The target was immunity protein 8 of a polymorphic toxin system from Umezawaea.

Target sequence: MEASLFALVSVDDELAVFAYGMEIADGDKTDVVIYRRDPESRKTMFGLHESVARAVRFCSRHAQVKVLWLEDELDQRAEPA

Starting antibody Fv, with heavy (HC) and light (LC) chains each numbered sequentially: VH: EVQLVESGGGLVQPGGSLRLSCAASGFTFSGHYMSWVRQAPGKGLEWVSVIRNSRSIYYADSVKGRFTISRHNSKNTLYLQMNSLRAEDTAVYYCARSDFMIDVWGQGTTVTVSS VL: DIVMTQSPSFLSASVGDRVTITCRASQGVIKDNIAWYQQKPGKAPKLLIYALDLLESGVPSRFSGSGSGTEFTLTISSLQPEDFATYYCQQLGPHRRLTFGQGTKLEIK

All structures and binding outcomes were computed predictions rather than measurements.

## Variant 1: HC S54R and LC L55P

Relative to the parent, HC S54R with LC L55P left the predicted interaction essentially unchanged. HC Ser54 had no stable contact, and arginine only grazed target Asp75, Ala78 and Glu79. Proline removed the marginal contact of LC Leu55 with target Arg57. Both positions appeared peripheral, and neither substitution was kept.

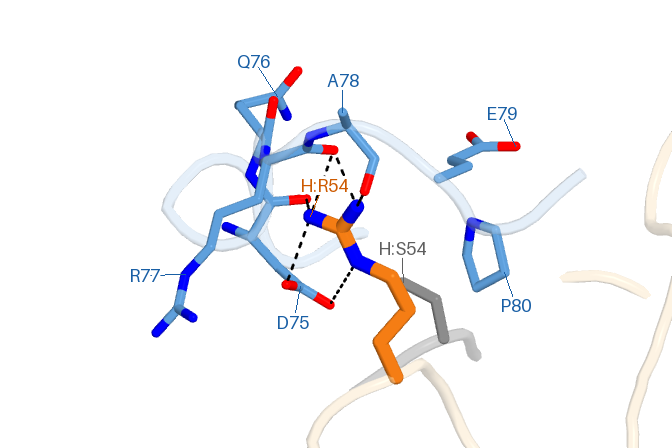
HC S54R near target Asp75, Ala78 and Glu79, with the old side chain gray, the new one orange and target residues blue. In every panel, a dashed line is a polar contact in that particular model; the discussion ignores those that don't recur across predictions.

## Variant 2: HC F100S

The HC F100S variant was predicted to be a weaker binder than the parent. In CDR-H3, Phe100 had packed against Val52 and Ala53 of a target helix, which serine scarcely reached. A small polar side chain presumably left this hydrophobic patch poorly covered, and phenylalanine was retained.

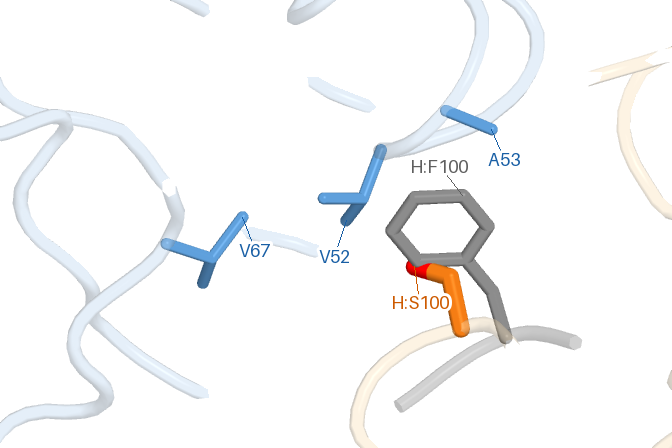
HC F100S beside target Val52, Ala53 and Val67.

## Variant 3: HC S54G and LC R96Y

With HC S54G and LC R96Y, the antibody was expected to bind far better. In CDR-L3, Arg96 had formed a salt bridge with target Glu23 and packed on target Trp69. Tyrosine hydrogen-bonded to Glu23 and packed against both, plausibly suiting a site that is part polar and part aromatic. HC position 54 still made no stable contact.

The pose also shifted. HC Arg52 exchanged a hydrogen bond to the target Leu70 backbone for one to Ser4, while LC Asp32 gained packing on target Ala53 and a salt bridge with Arg57. Neither substitution could be credited alone, and both entered the new parent.

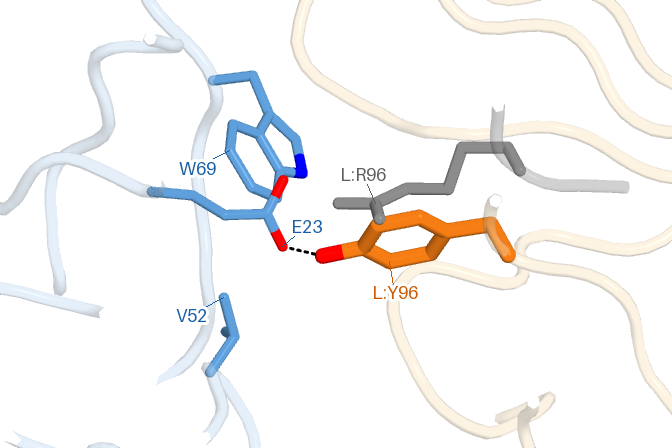
LC R96Y beside target Glu23, Val52 and Trp69.

## Variant 4: HC R55I and LC D32L

The HC R55I, LC D32L variant probably bound much less strongly, according to the model. In the parent, HC Arg55 paired with target Glu73, and LC Asp32 paired with target Arg57 while packing on Ala53 and Arg54. The variant could not be placed reliably on the target. Removing two salt bridges was a plausible cause, and both substitutions were discarded.

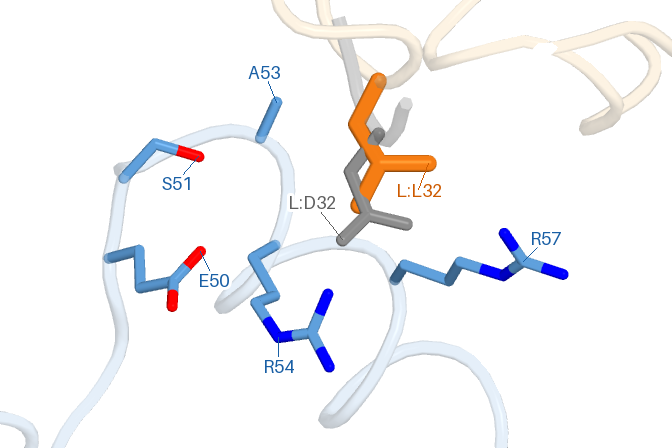
LC D32L beside target Glu50, Ala53, Arg54 and Arg57.

## Variant 5: LC D32Q

LC D32Q represented a large predicted regression from the parent. Glutamine in CDR-L1 kept the packing on target Arg54 but lost the Ala53 contact and the Arg57 salt bridge. LC Ile30 also left target Glu50, although HC Asp99 gained packing on target Val67. The negative charge apparently outweighed its unfavorable proximity to Glu50, and aspartate was retained.

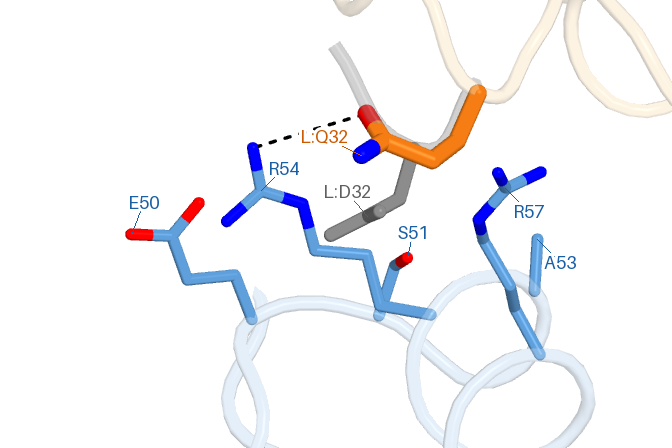
LC D32Q beside target Glu50, Ala53, Arg54 and Arg57.

## Variant 6: HC R52Y and LC Y96P

With HC R52Y and LC Y96P, predicted recognition was much poorer than in the parent. HC Arg52 had hydrogen-bonded to target Ser4 and LC Tyr96 to target Glu23, and both had packed on target Trp69. No dependable binding mode emerged, perhaps because two supports of that tryptophan changed together. The pair was dropped.

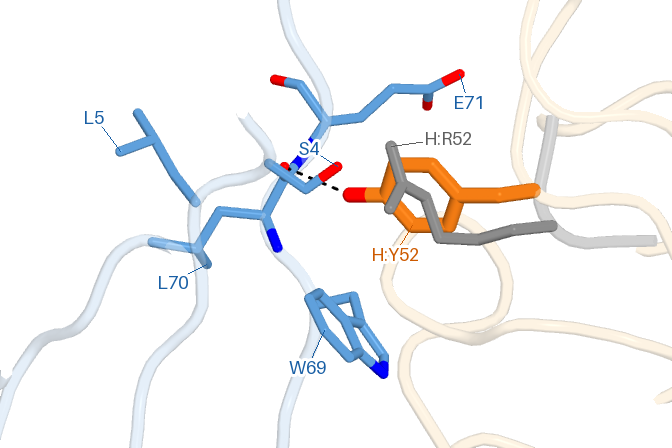
HC R52Y near target Ser4, Trp69 and Leu70.

## Variant 7: HC G54P and LC Y96W

Relative to the parent, HC G54P with LC Y96W greatly weakened the predicted interaction. No credible pose was obtained. Tryptophan is bulkier than LC Tyr96 and lacks the hydroxyl suited to target Glu23, while proline may have strained CDR-H2 even though Gly54 had no stable contact. Neither was kept.

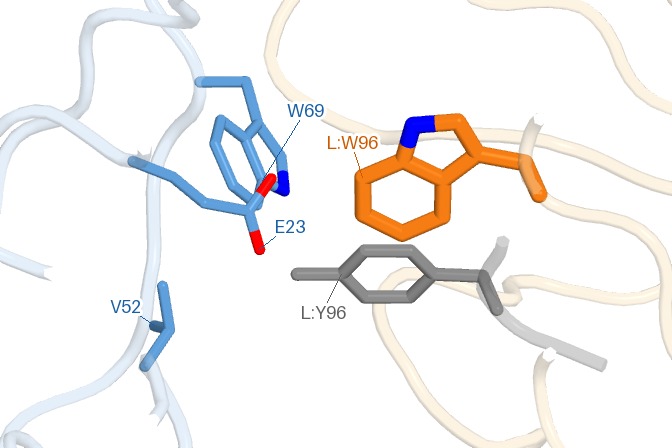
LC Y96W beside target Glu23, Val52 and Trp69.

## Variant 8: HC R52Y and LC Y96L

The HC R52Y, LC Y96L variant was predicted to be a far weaker binder and was rejected. Its position on the target was again unresolved. Leucine could not replace the hydrogen bond from LC Tyr96 to target Glu23, and tyrosine may not have reproduced the contacts of HC Arg52 with target Ser4 and Trp69.

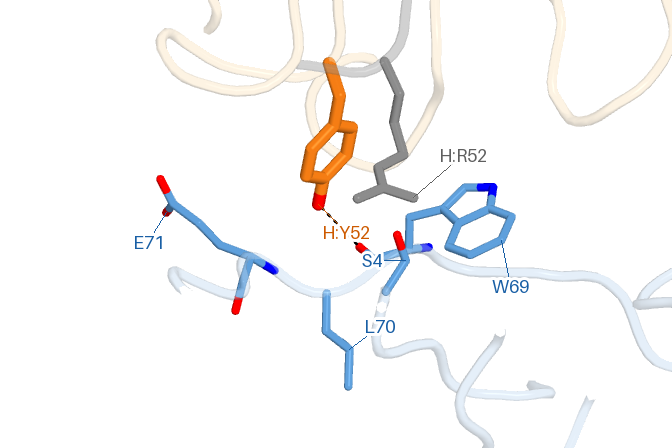
HC R52Y near target Ser4, Trp69 and Glu71.

## Variant 9: LC D32V and LC A51Y

With LC D32V and LC A51Y, the antibody was expected to bind about as well as the parent. Valine packed on target Arg54 but lost the Arg57 salt bridge. Tyrosine packed on Arg57, replacing a backbone hydrogen bond from LC Ala51. New contacts included a salt bridge from HC Arg55 to target Asp75 and a hydrogen bond from LC His95 to target Asp28. Such gains may have offset the lost charge, so an acid at LC position 32 was not indispensable. The parent was retained.

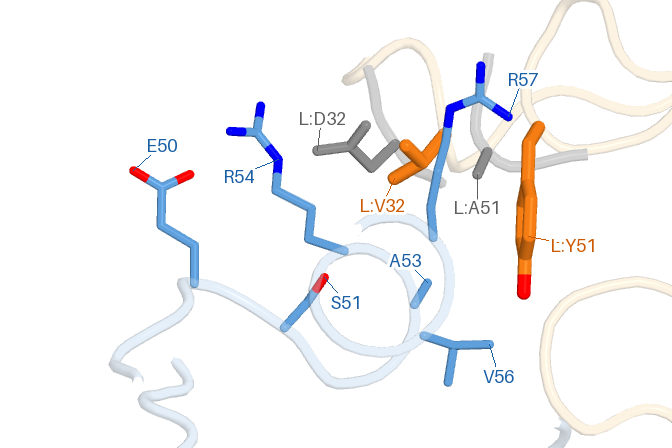
LC D32V and LC A51Y near target Ala53, Arg54 and Arg57.

## Variant 10: HC D99E and LC Y96N

Modelling indicated that the HC D99E, LC Y96N variant probably bound far less strongly. HC Asp99 had hydrogen-bonded to target Trp69, against which LC Tyr96 also packed. Lengthening the acid while removing the ring may have disrupted this arrangement, but no reliable complex was available to show it. Both substitutions were discarded.

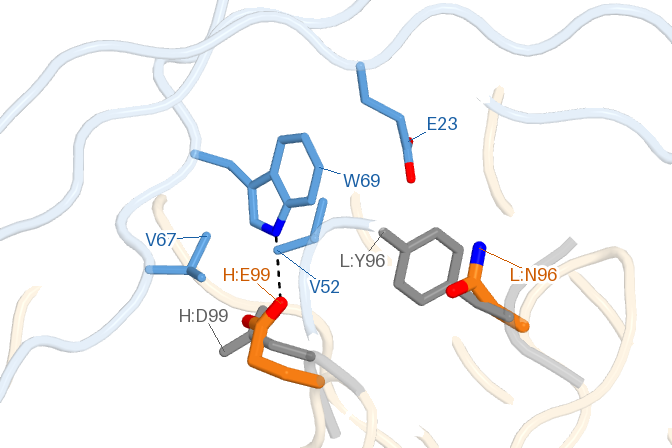
HC D99E and LC Y96N near target Glu23, Val67 and Trp69.

## Variant 11: HC F100R

HC F100R amounted to a severe predicted regression and was not kept. In this parent, Phe100 packed on target Val52, Ala53, Val56 and Val67, whereas the arginine variant had no well-defined pose. Burying a charge among these side chains would be costly. Together with the serine result, this suggested a need for hydrophobic bulk.

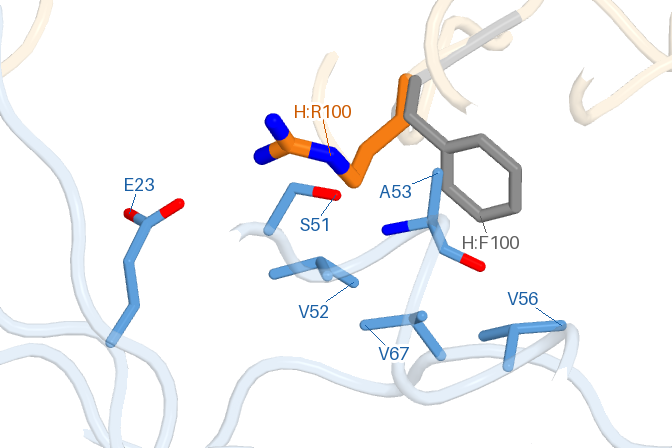
HC F100R, superimposed on the parent's pose, near target Val52, Ala53, Val56 and Val67.

## Variant 12: LC P94A and LC Y96R

With LC P94A and LC Y96R, predicted recognition was far poorer than in the parent. Alanine preserved the packing of LC Pro94 on target Asp28. Arginine restored the salt bridge with target Glu23 and still contacted Trp69, but no longer packed on Glu23. HC Arg55 also gained a salt bridge with target Asp75. Charge pairing thus seemed a poor replacement for the tyrosine ring, although losing proline may also have loosened CDR-L3. The pair was rejected.

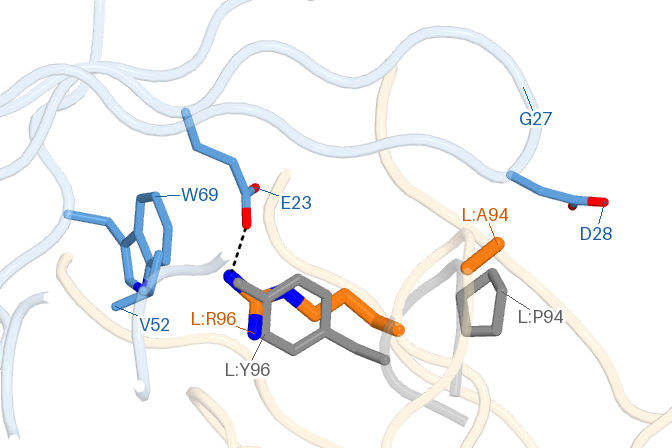
LC P94A and LC Y96R near target Glu23, Asp28 and Trp69.

## Variant 13: HC T28I and LC D32E

Relative to the parent, HC T28I with LC D32E strengthened the predicted interaction. In CDR-H1, isoleucine lost the threonine side chain's hydrogen bond to target Glu14 but kept the backbone one and packed on Glu14 and Leu68. HC His32 gained a hydrogen bond to Glu14.

LC Glu32 formed salt bridges with both target Arg54 and Arg57, where aspartate had paired only with Arg57. Its longer reach may have helped, despite LC Lys31 approaching the like-charged Arg57 and LC Ala51 losing its backbone bond there. The contributions were not separated, and both substitutions entered the new parent.

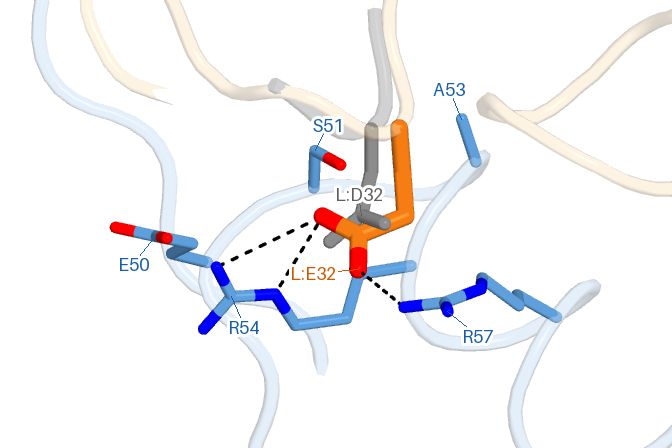
LC D32E beside target Glu50, Arg54 and Arg57.

## Variant 14: LC Y96L

The LC Y96L variant was predicted to be a much weaker binder than the parent. Leucine kept no stable contact with target Glu23 or Trp69, and LC Asn33 lost its hydrogen bond to target Ser51. This single substitution isolated the importance of Tyr96, which was retained, and suggested that hydrophobicity alone was insufficient there.

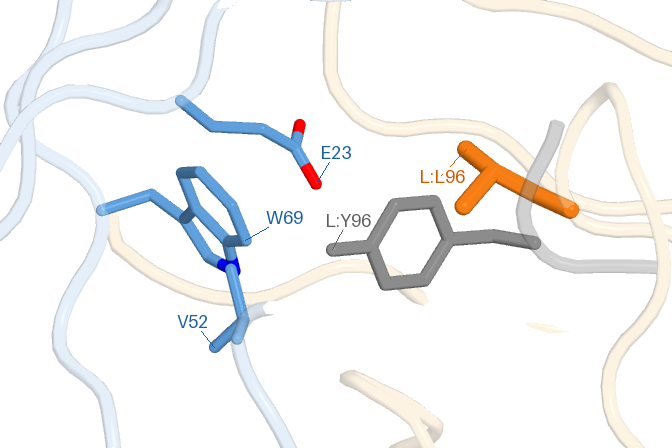
LC Y96L beside target Glu23, Val52 and Trp69.

## Variant 15: HC F27Y and LC E32L

With HC F27Y and LC E32L, the antibody was expected to bind far worse. Either aromatic residue at HC position 27 only brushed target Glu14. LC Leu32 still packed on target Arg54 and Arg57 but could form neither salt bridge. The pose moved, bringing HC Arg52 and Asn53 onto target Glu71 and drawing LC Ile30 away from target Glu50 and Ser51. The lost charge was the likelier cause, and neither substitution was kept.

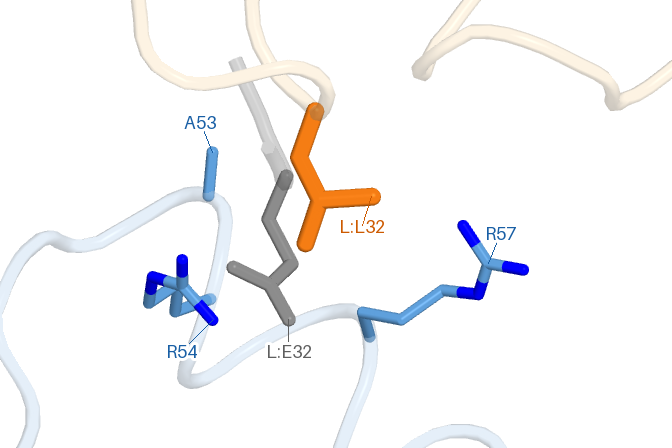
LC E32L beside target Ala53, Arg54 and Arg57.

## Variant 16: LC A51D

The LC A51D variant probably bound less strongly, according to the prediction. In CDR-L2, Ala51 had only skimmed target Ala53 and Arg57, whereas aspartate packed on Arg57 and hydrogen-bonded to it through the backbone. However, LC Glu32 lost its Arg57 salt bridge, and LC Ile30 left target Glu50 and Ser51. The added acid seemed to displace a better interaction, so alanine was retained.

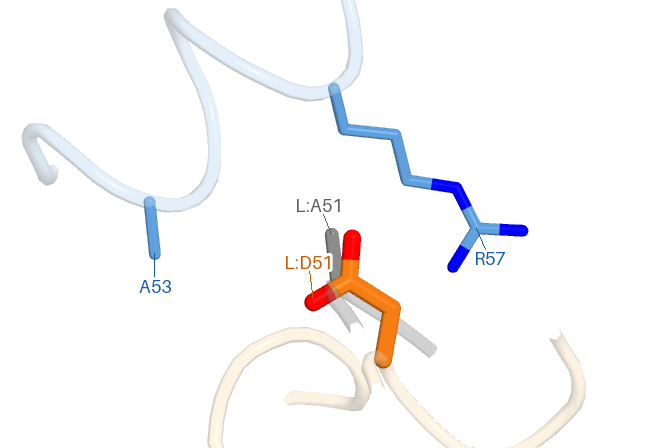
LC A51D beside target Ala53 and Arg57.

## Variant 17: HC M101K

HC M101K gave a predicted improvement on the parent and was carried forward. Neither methionine nor lysine made stable contact with the target. Elsewhere, HC Asn53 gained packing on target Asp75, LC Leu54 reached target Ser60, and LC His95 hydrogen-bonded to the target Gly27 backbone. The effect was presumably indirect, as the contacts did not reveal how lysine produced it.

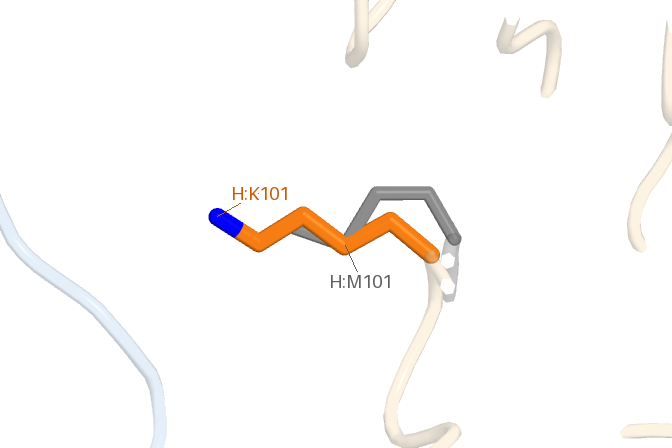
HC M101K, with no target residue close enough to be drawn.

## The resulting design

The best design carried HC T28I, S54G and M101K with LC D32E and R96Y. Its interface was modelled with confidence, and it was predicted to bind far better than the starting antibody.

Final sequence: VH: EVQLVESGGGLVQPGGSLRLSCAASGFIFSGHYMSWVRQAPGKGLEWVSVIRNGRSIYYADSVKGRFTISRHNSKNTLYLQMNSLRAEDTAVYYCARSDFKIDVWGQGTTVTVSS VL: DIVMTQSPSFLSASVGDRVTITCRASQGVIKENIAWYQQKPGKAPKLLIYALDLLESGVPSRFSGSGSGTEFTLTISSLQPEDFATYYCQQLGPHYRLTFGQGTKLEIK

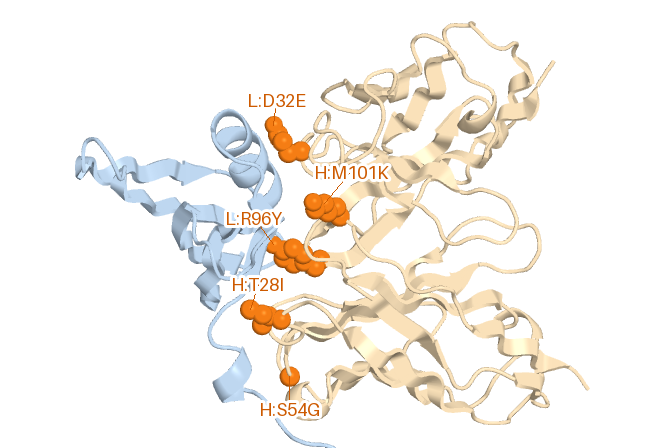
The final complex, with the target pale blue, the binder pale orange and side chains that differ from the start as orange spheres.

The predictions favored three main anchors. HC position 100 needed a large hydrophobic side chain, here phenylalanine, against target Val52, Ala53, Val56 and Val67. LC position 96 favored tyrosine, which combined a hydrogen bond to target Glu23 with packing on Trp69. LC position 32 favored an acid, with the best design's glutamate bridging target Arg54 and Arg57.

Around these anchors, HC Gly31, Tyr33, Arg52 and Asp99 engaged target Trp69, HC Ile28 and His32 met target Glu14 and Leu68, and HC Arg55 paired with target Glu2 and Asp75, although none was tested alone. Away from direct contact, the predictions favored lysine over methionine at HC position 101. They disfavored small polar or charged residues at HC position 100, replacement of LC Tyr96, and a competing acid at LC position 51. Neutral residues at LC position 32 were also best avoided, the only tolerated case being valine accompanied by LC Tyr51.